Tuning a nanobody against an ArsR-type helix-turn-helix protein

The surface this nanobody covers takes in the target's N-terminal helix, the end of another helix, the strand that follows it and an acidic loop. The target is an HTH ArsR-type domain-containing protein from Actinomycetes, and the sequence here may be one domain of it. All structures and binding effects come from evaluating computer-built interfaces, and none is measured.

Target sequence: MTLTRAERIELLQAVADPVRWAVLEELADTTKCVCDIRKRVPVPANLLSYHLKVLRDTGLVTATRRGRWIDYALADDARRLMHAALPGGPAEGPA

Starting nanobody: QVQLQESGGGLVQPGGSLRLSCAASGTLADIDVVGWYRQAPGKERELVASINKRRIRLYAESVEGRFTISRDNVKNTLYLQMNSLKPEDTAMYYCRDQNYKSWGQGTQVTVSS

Computed backbone of the complex, before any changes:
Amino acid sequence: MTLTRAERIELLQAVADPVRWAVLEELADTTKCVCDIRKRVPVPANLLSYHLKVLRDTGLVTATRRGRWIDYALADDARRLMHAALPGGPAEGPA
Amino acid sequence: QVQLQESGGGLVQPGGSLRLSCAASGTLADIDVVGWYRQAPGKERELVASINKRRIRLYAESVEGRFTISRDNVKNTLYLQMNSLKPEDTAMYYCRDQNYKSWGQGTQVTVSS
């Protein structure tokens, strides 16, 4: 068993938002703190925190504390998760 | 920040089962993504299974249907139930915290007649 249909929909819903899409693009190749993300994704800090929580909870983004800073990165397997979530995705088990 | 300790490995015959445990020193519930990886001699370390806070589980194709990952935030422990073991599953198995990129020391699984 891999991803259920409900899990696949939840993952796709997490990706299918303009702000979250932009955040994923900013993190595609590098780790960034909130301030660096906001330079290219100019939304209020509380709104960005909400979107980051959605991405973290679904396993697309991870957070680490570095002193008083929080750094965000794509999870190791974020791209594999997104591909598995597509209808008819690779290694898909029963929906 | 979180330290990980694997256990439960051993020698088992083909078709057998093992359950690996990964005890976390910190709070497992605070880790966004945690999983099991393995490395056979002469091969790259590869994902076996991962689980996130929503308990969405991702498995490698080679273990699908045979392995089950689970996360017990009360016991602060990550599990890997490994059924129908094959010689190809022989490897050092590592628990990984994807937030801080930390690894446990590993537990050896050997599947051999």

Residues are numbered sequentially along each chain, with no antibody numbering scheme. The nanobody's CDR1 sits by target Arg56 and Thr62, its CDR2 lies across the helices, and its CDR3 reaches the strand and the loop carrying Asp76 and Asp77. Every mutation is in the nanobody. Each candidate is built from, and compared with, the working design, meaning the best so far.

The first candidate combines Arg54Val in CDR2 with Asn99His in CDR3, and it comes out far behind in the prediction. Arg54 forms a salt bridge with target Glu10, while Asn99 hydrogen-bonds to the backbone of target Ala63. Valine cannot pair with an acid, and histidine brings a bulkier ring to the strand. The model finds no reliable placement for this nanobody, and either mutation could be responsible.

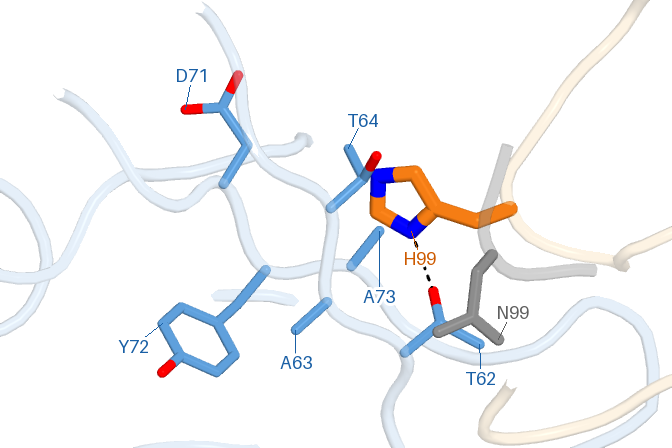
Asn99His near target Thr62, Ala63 and Thr64, with the old side chain in gray, the new one in orange and target residues in blue. In every panel, a dashed line is a polar contact in that particular model; only those that persist from model to model count as bonds in the text.

Ser50Tyr, in CDR2, is predicted to bind much worse. The serine only grazes target Asp77, and with tyrosine the binding position becomes uncertain. A residue that makes little contact may still have no room to grow.

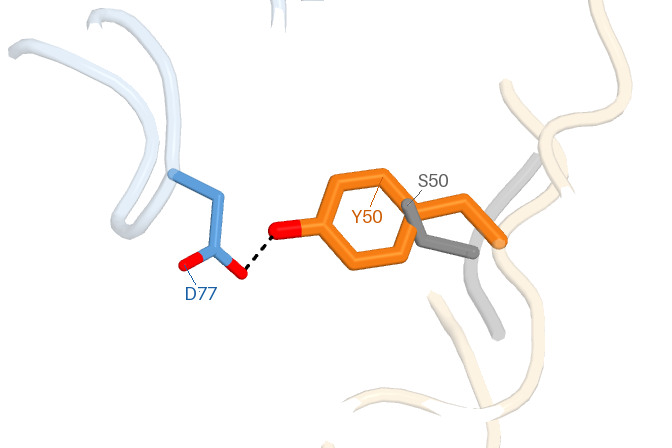
Ser50Tyr beside target Asp77.

Asp32Glu, in CDR1, is expected to reduce affinity sharply. The aspartate forms a salt bridge with target Arg56, rests against Thr62 and hydrogen-bonds to the Ala63 backbone. Glutamate keeps the charge but yields no convincing complex, suggesting that an extra methylene carries the carboxylate past the spot where it can serve both partners.

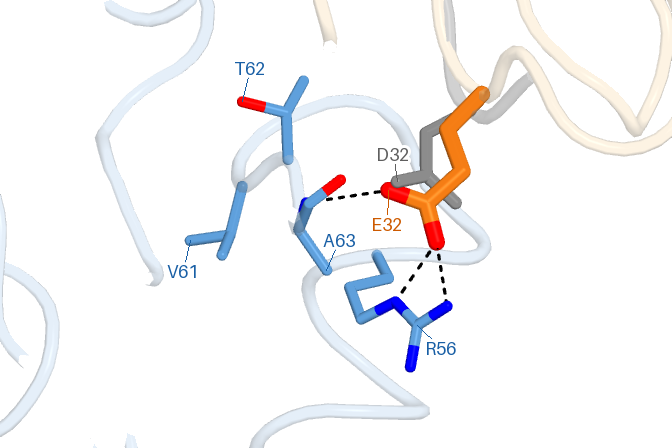
Asp32Glu with target Arg56, Thr62 and Ala63.

With Tyr100Leu in CDR3, the nanobody is less likely to bind, by the model. Tyrosine lies against target Thr64 and hydrogen-bonds to the backbone of Arg65. Leucine, which has neither a ring nor a hydroxyl, keeps no consistent contact with the target.

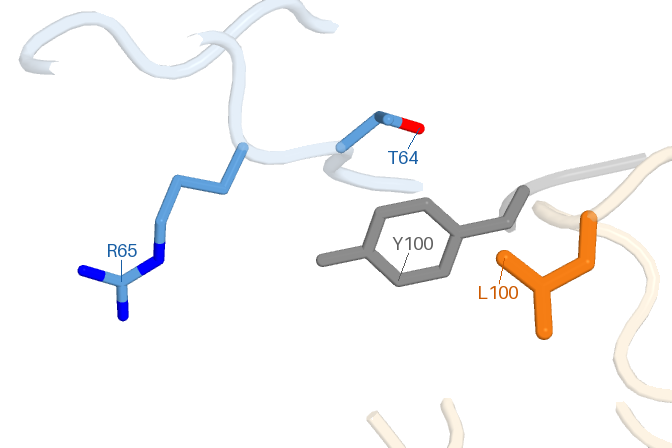
Tyr100Leu next to target Thr64 and Arg65.

Pairing Ser50Arg in CDR2 with Arg96Pro in CDR3 is predicted to be very harmful. Proline gives up the salt bridge from Arg96 to target Asp76 and constrains the backbone, while arginine adds bulk where serine just brushes Asp77. The model cannot settle on a complex, and the two effects cannot be separated.

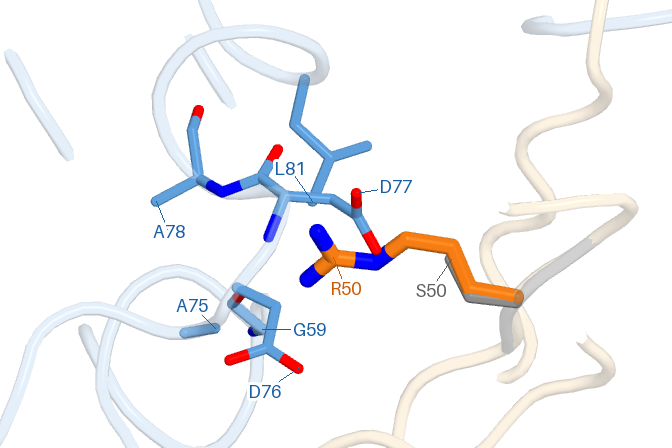
Ser50Arg, laid onto the earlier design's pose, near target Asp76, Asp77 and Leu81.

Lys53Gln in CDR2, together with Arg96Lys in CDR3, comes out ahead in the prediction. Lys53 puts a positive charge near target Arg56, whereas neutral glutamine lightly touches target Asp57. Lys96 preserves the salt bridge to Asp76, and the backbone of nanobody Arg57 gains a hydrogen bond to target Glu7. Relief of repulsion is a plausible contributor, but neither mutation is tested alone. Both enter the working design.

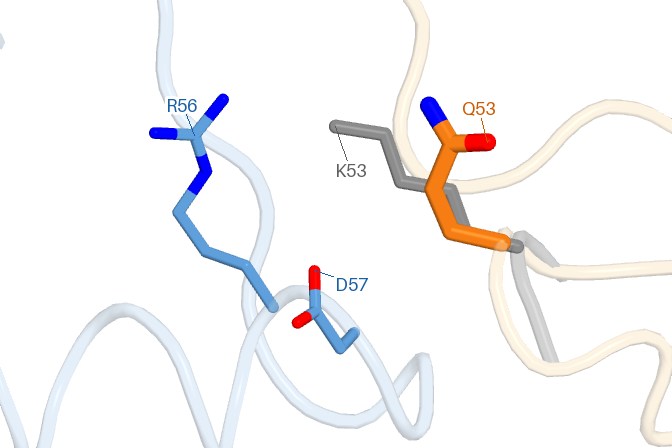
Lys53Gln beside target Arg56 and Asp57.

Arg57Val, in CDR2, is predicted to bind worse. The backbone hydrogen bond to target Glu7 disappears, and valine only skims Thr2, Leu3 and Glu7. Valine has backbone groups too, so its branched side chain may shift the chain locally. Losing a positive charge near an acidic helix could also matter.

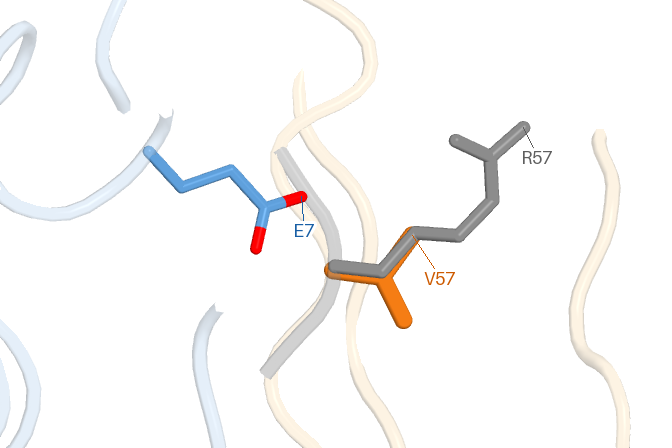
Arg57Val near target Glu7.

Asn52Ser, also in CDR2, is expected to enhance affinity. Asparagine hydrogen-bonds to the backbone of target Thr58 and packs against Thr58 and Gly59. Serine bonds to the backbone of target Asp57 instead and still touches Thr58. Elsewhere, nanobody Leu58 gains packing on target Asp77, while framework Tyr37 loses its hydrogen bond to Asp77 and Arg54 leaves Thr58. The smaller side chain may let CDR2 sit more comfortably against the helix end, and Ser52 joins the working design.

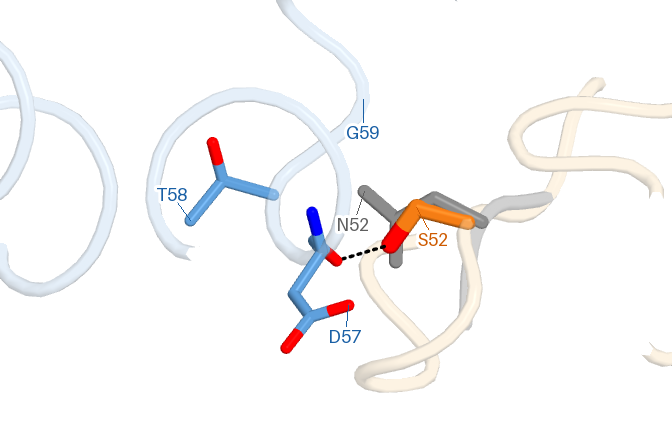
Asn52Ser with target Asp57, Thr58 and Gly59.

The CDR2 mutation Ile56Leu comes out behind in the prediction. In the working design, isoleucine nestles among target Glu7, Glu10, Leu11 and Thr58. Leucine keeps only Glu7 and Leu11, and nanobody Leu58 loses touch with Asp77. These side chains are isomers, so the position of the branch probably determines the fit.

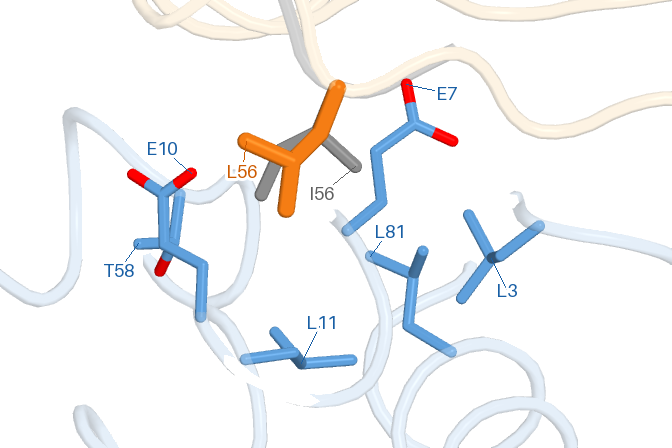
Ile56Leu among target Glu7, Glu10, Leu11 and Thr58.

Tyr100Lys, in CDR3, is predicted to be very harmful. Like leucine, lysine fails to hold tyrosine's contacts with target Thr64 and Arg65. Nanobody Lys101 also loses its salt bridge to Asp76, and Leu58 comes away from Asp77, although framework Tyr37 and Leu47 now reach that aspartate. A positive charge near target Arg65 may add to the cost of losing the ring.

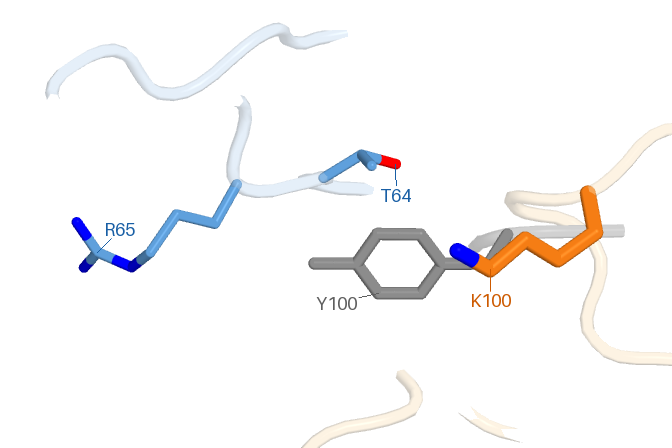
Tyr100Lys next to target Thr64 and Arg65.

A candidate carrying Gln53Arg and Ile56Glu, both in CDR2, is much less likely to bind, by the model. No dependable complex emerges. Arginine could restore repulsion with target Arg56, and glutamate would replace snug hydrophobic packing with a negative charge beside target Glu7 and Glu10. Either could contribute.

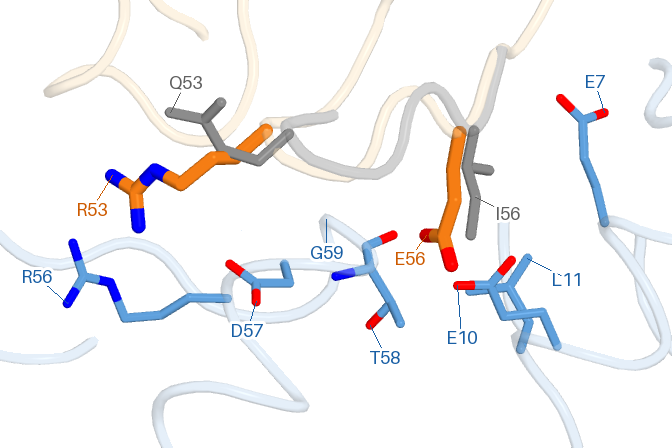
Ile56Glu and Gln53Arg, laid onto the earlier design's pose, with target Glu7, Glu10, Leu11, Arg56 and Asp57.

Gln53Lys in CDR2 with Gln98Asn in CDR3 comes out about level in the prediction. Lysine again lies near target Arg56, and the shorter asparagine trades glutamine's hydrogen bonds to Asp77 and the Asp76 backbone for glancing contacts. Nanobody Leu58 also leaves Asp77. In possible compensation, Tyr37 regains its bond to Asp77, Ala60 meets target Met1 and Lys101 packs against Asp76. The tie cautions against crediting the earlier gain to Lys53Gln alone, and the working design stays unchanged.

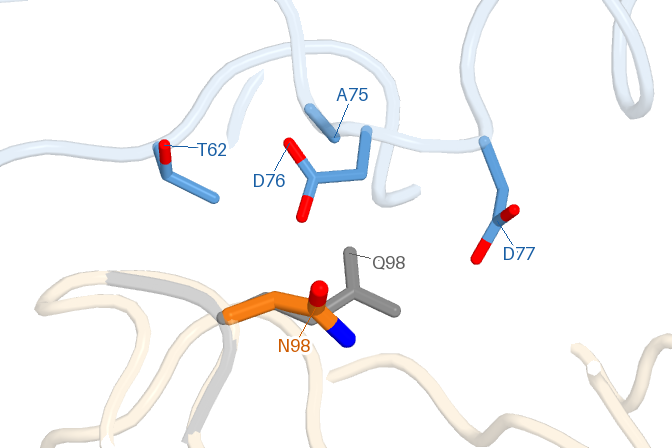
Gln98Asn near target Thr62, Asp76 and Asp77.

Asp32Gln and Val33Tyr, neighbors in CDR1, are together expected to reduce affinity greatly. Glutamine removes the charge that pairs with target Arg56, and tyrosine puts a large ring where valine rests on target Gly59. The binding position is no longer well defined, so the contacts cannot apportion the loss.

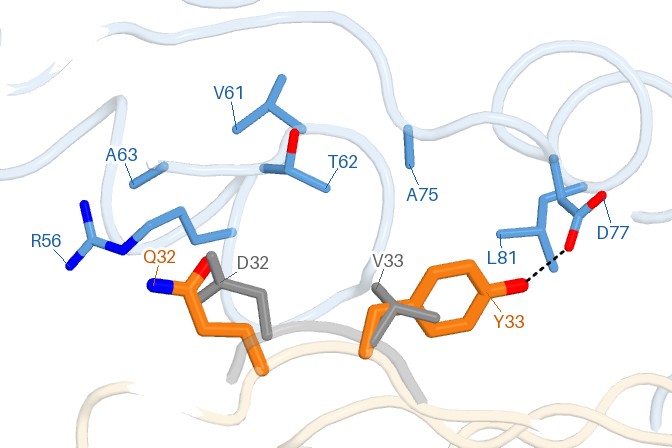
Val33Tyr and Asp32Gln with target Arg56, Thr62, Ala63 and Asp77.

With Asn99Ile in CDR3, the nanobody is predicted to bind far worse. Asparagine lies against target Thr62 and bonds to the Ala63 backbone, whereas the isoleucine variant has no trustworthy placement. A hydrocarbon side chain cannot satisfy the polar backbone groups of a strand, which may explain the drop.

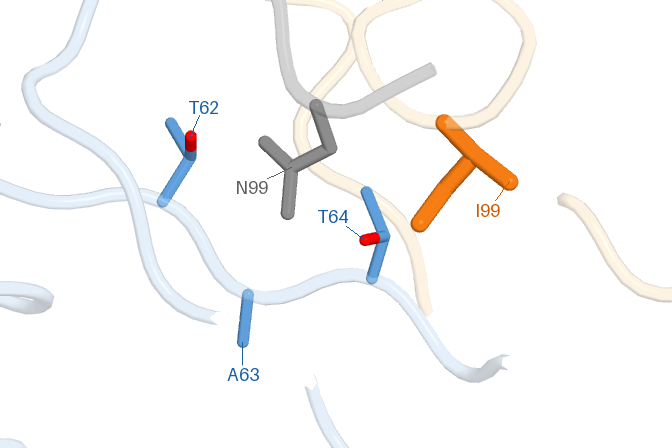
Asn99Ile, laid onto the earlier design's pose, along target Thr62, Ala63 and Thr64.

Lys101Phe, in CDR3, is predicted to be harmful. The salt bridge to target Asp76 gives way to simple packing, while nanobody Ser50 gains a hydrogen bond to Asp77. Either the lost charge pair or a hydrophobic ring against a carboxylate could be the cause.

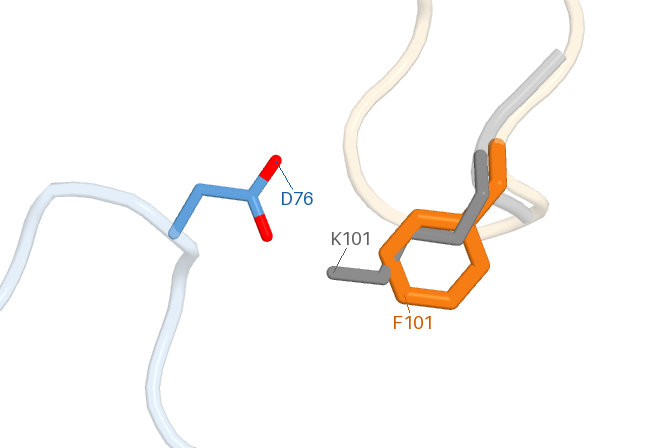
Lys101Phe beside target Asp76.

Ile56Leu in CDR2 combined with Asn99Gln in CDR3 comes out far behind in the prediction. Neither the packing on the target's N-terminal helix nor the bond to Ala63 can be traced, because the complex is uncertain. Ile56Leu alone costs less, so glutamine probably adds to the damage, perhaps by placing its amide too far out.

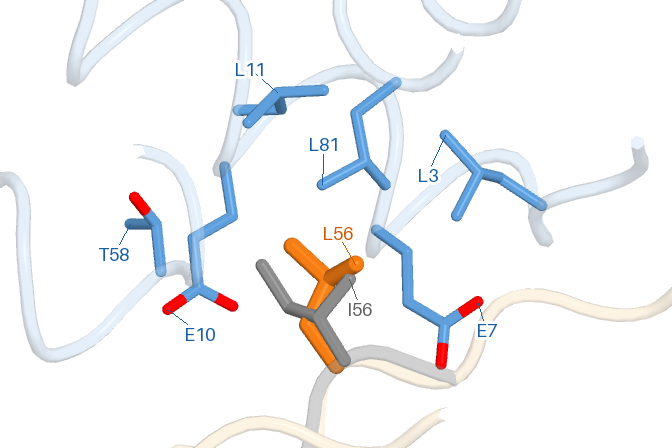
Ile56Leu among target Glu7, Glu10, Leu11 and Thr58.

Asn99Lys, in CDR3, makes the nanobody much less likely to bind, by the model. Lysine packs on target Ala63 and bonds to Thr64 through its own backbone, replacing asparagine's contacts. Neighboring Tyr100 loses its hold on both Thr64 and Arg65, and nanobody Leu58 leaves Asp77. The short asparagine thus appears to help align CDR3 along the strand.

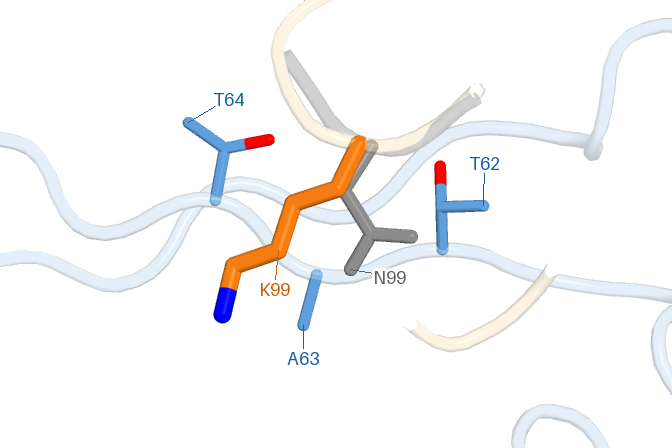
Asn99Lys along target Thr62, Ala63 and Thr64.

Asp32Leu, in CDR1, is expected to reduce affinity severely. Leucine roughly resembles aspartate in shape, but its side chain can neither pair with target Arg56 nor bond to the Ala63 backbone, and no credible complex results. Taken with Asp32Glu, this suggests that the position needs both the charge and the short reach.

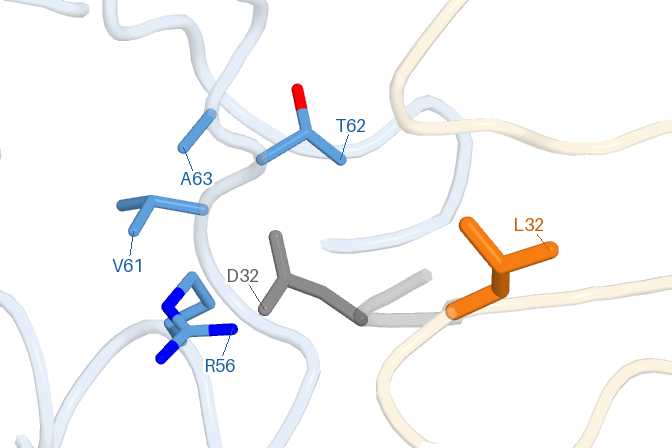
Asp32Leu with target Arg56, Thr62 and Ala63.

Lys101Glu, in CDR3, is predicted to be harmless, with about the same outcome as the working design, which is retained. The salt bridge to target Asp76 becomes a meeting of like charges, so the contacts do not explain the tie. The bridge seems dispensable, and the phenylalanine penalty more likely reflects that side chain's bulk or hydrophobicity.

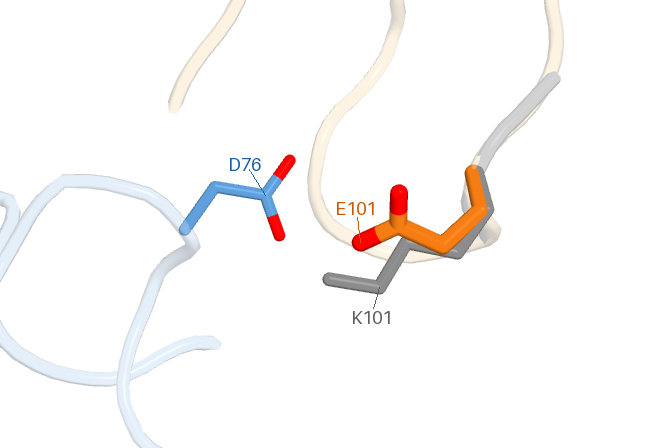
Lys101Glu beside target Asp76.

The best design overall carries Asn52Ser, Lys53Gln and Arg96Lys. It is predicted to bind far better than the starting nanobody, and its interface is modelled with confidence.

Final nanobody: QVQLQESGGGLVQPGGSLRLSCAASGTLADIDVVGWYRQAPGKERELVASISQRRIRLYAESVEGRFTISRDNVKNTLYLQMNSLKPEDTAMYYCKDQNYKSWGQGTQVTVSS

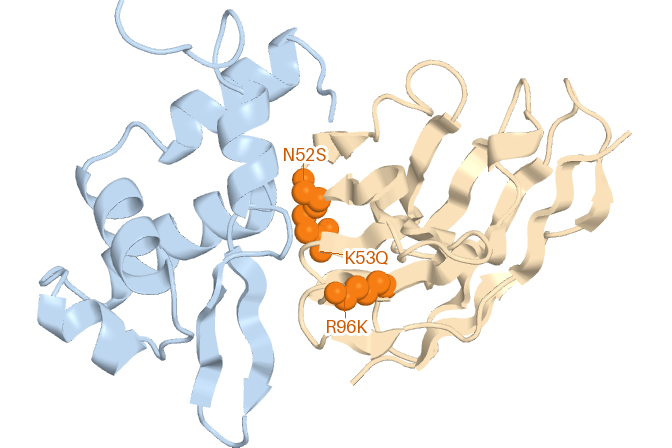
The whole final complex, with the target in pale blue, the nanobody in pale orange and side chains that differ from the start as orange spheres.

Along the target's strand, the predictions favor precisely sized polar groups. Nanobody Asp32 supplies a short acid for target Arg56 and the Ala63 backbone, Asn99 offers a short amide to the same backbone, and Tyr100 provides a ring and a hydrogen bond for Thr64 and Arg65. Every candidate altering one of these falls behind in the prediction.

Against the helices, the predictions favor a small hydroxyl at nanobody position 52, isoleucine at 56 and arginine at 57. Arg54 pairs with target Glu10, and Leu58 packs among Met1, Leu3, Asp77 and Leu81, though neither is tested alone. Gln53 and Lys96 are favored as a pair, with Lys96 and Gln98 engaging the acidic loop, while position 101 accepts either charge.

By these predictions, a binder should avoid bulk at position 50, phenylalanine at 101, and longer or purely hydrophobic side chains at 32 and 99. Even conservative swaps such as Asp32Glu and Ile56Leu are disfavored, so this surface appears to ask for the matching length and shape as much as the matching chemistry.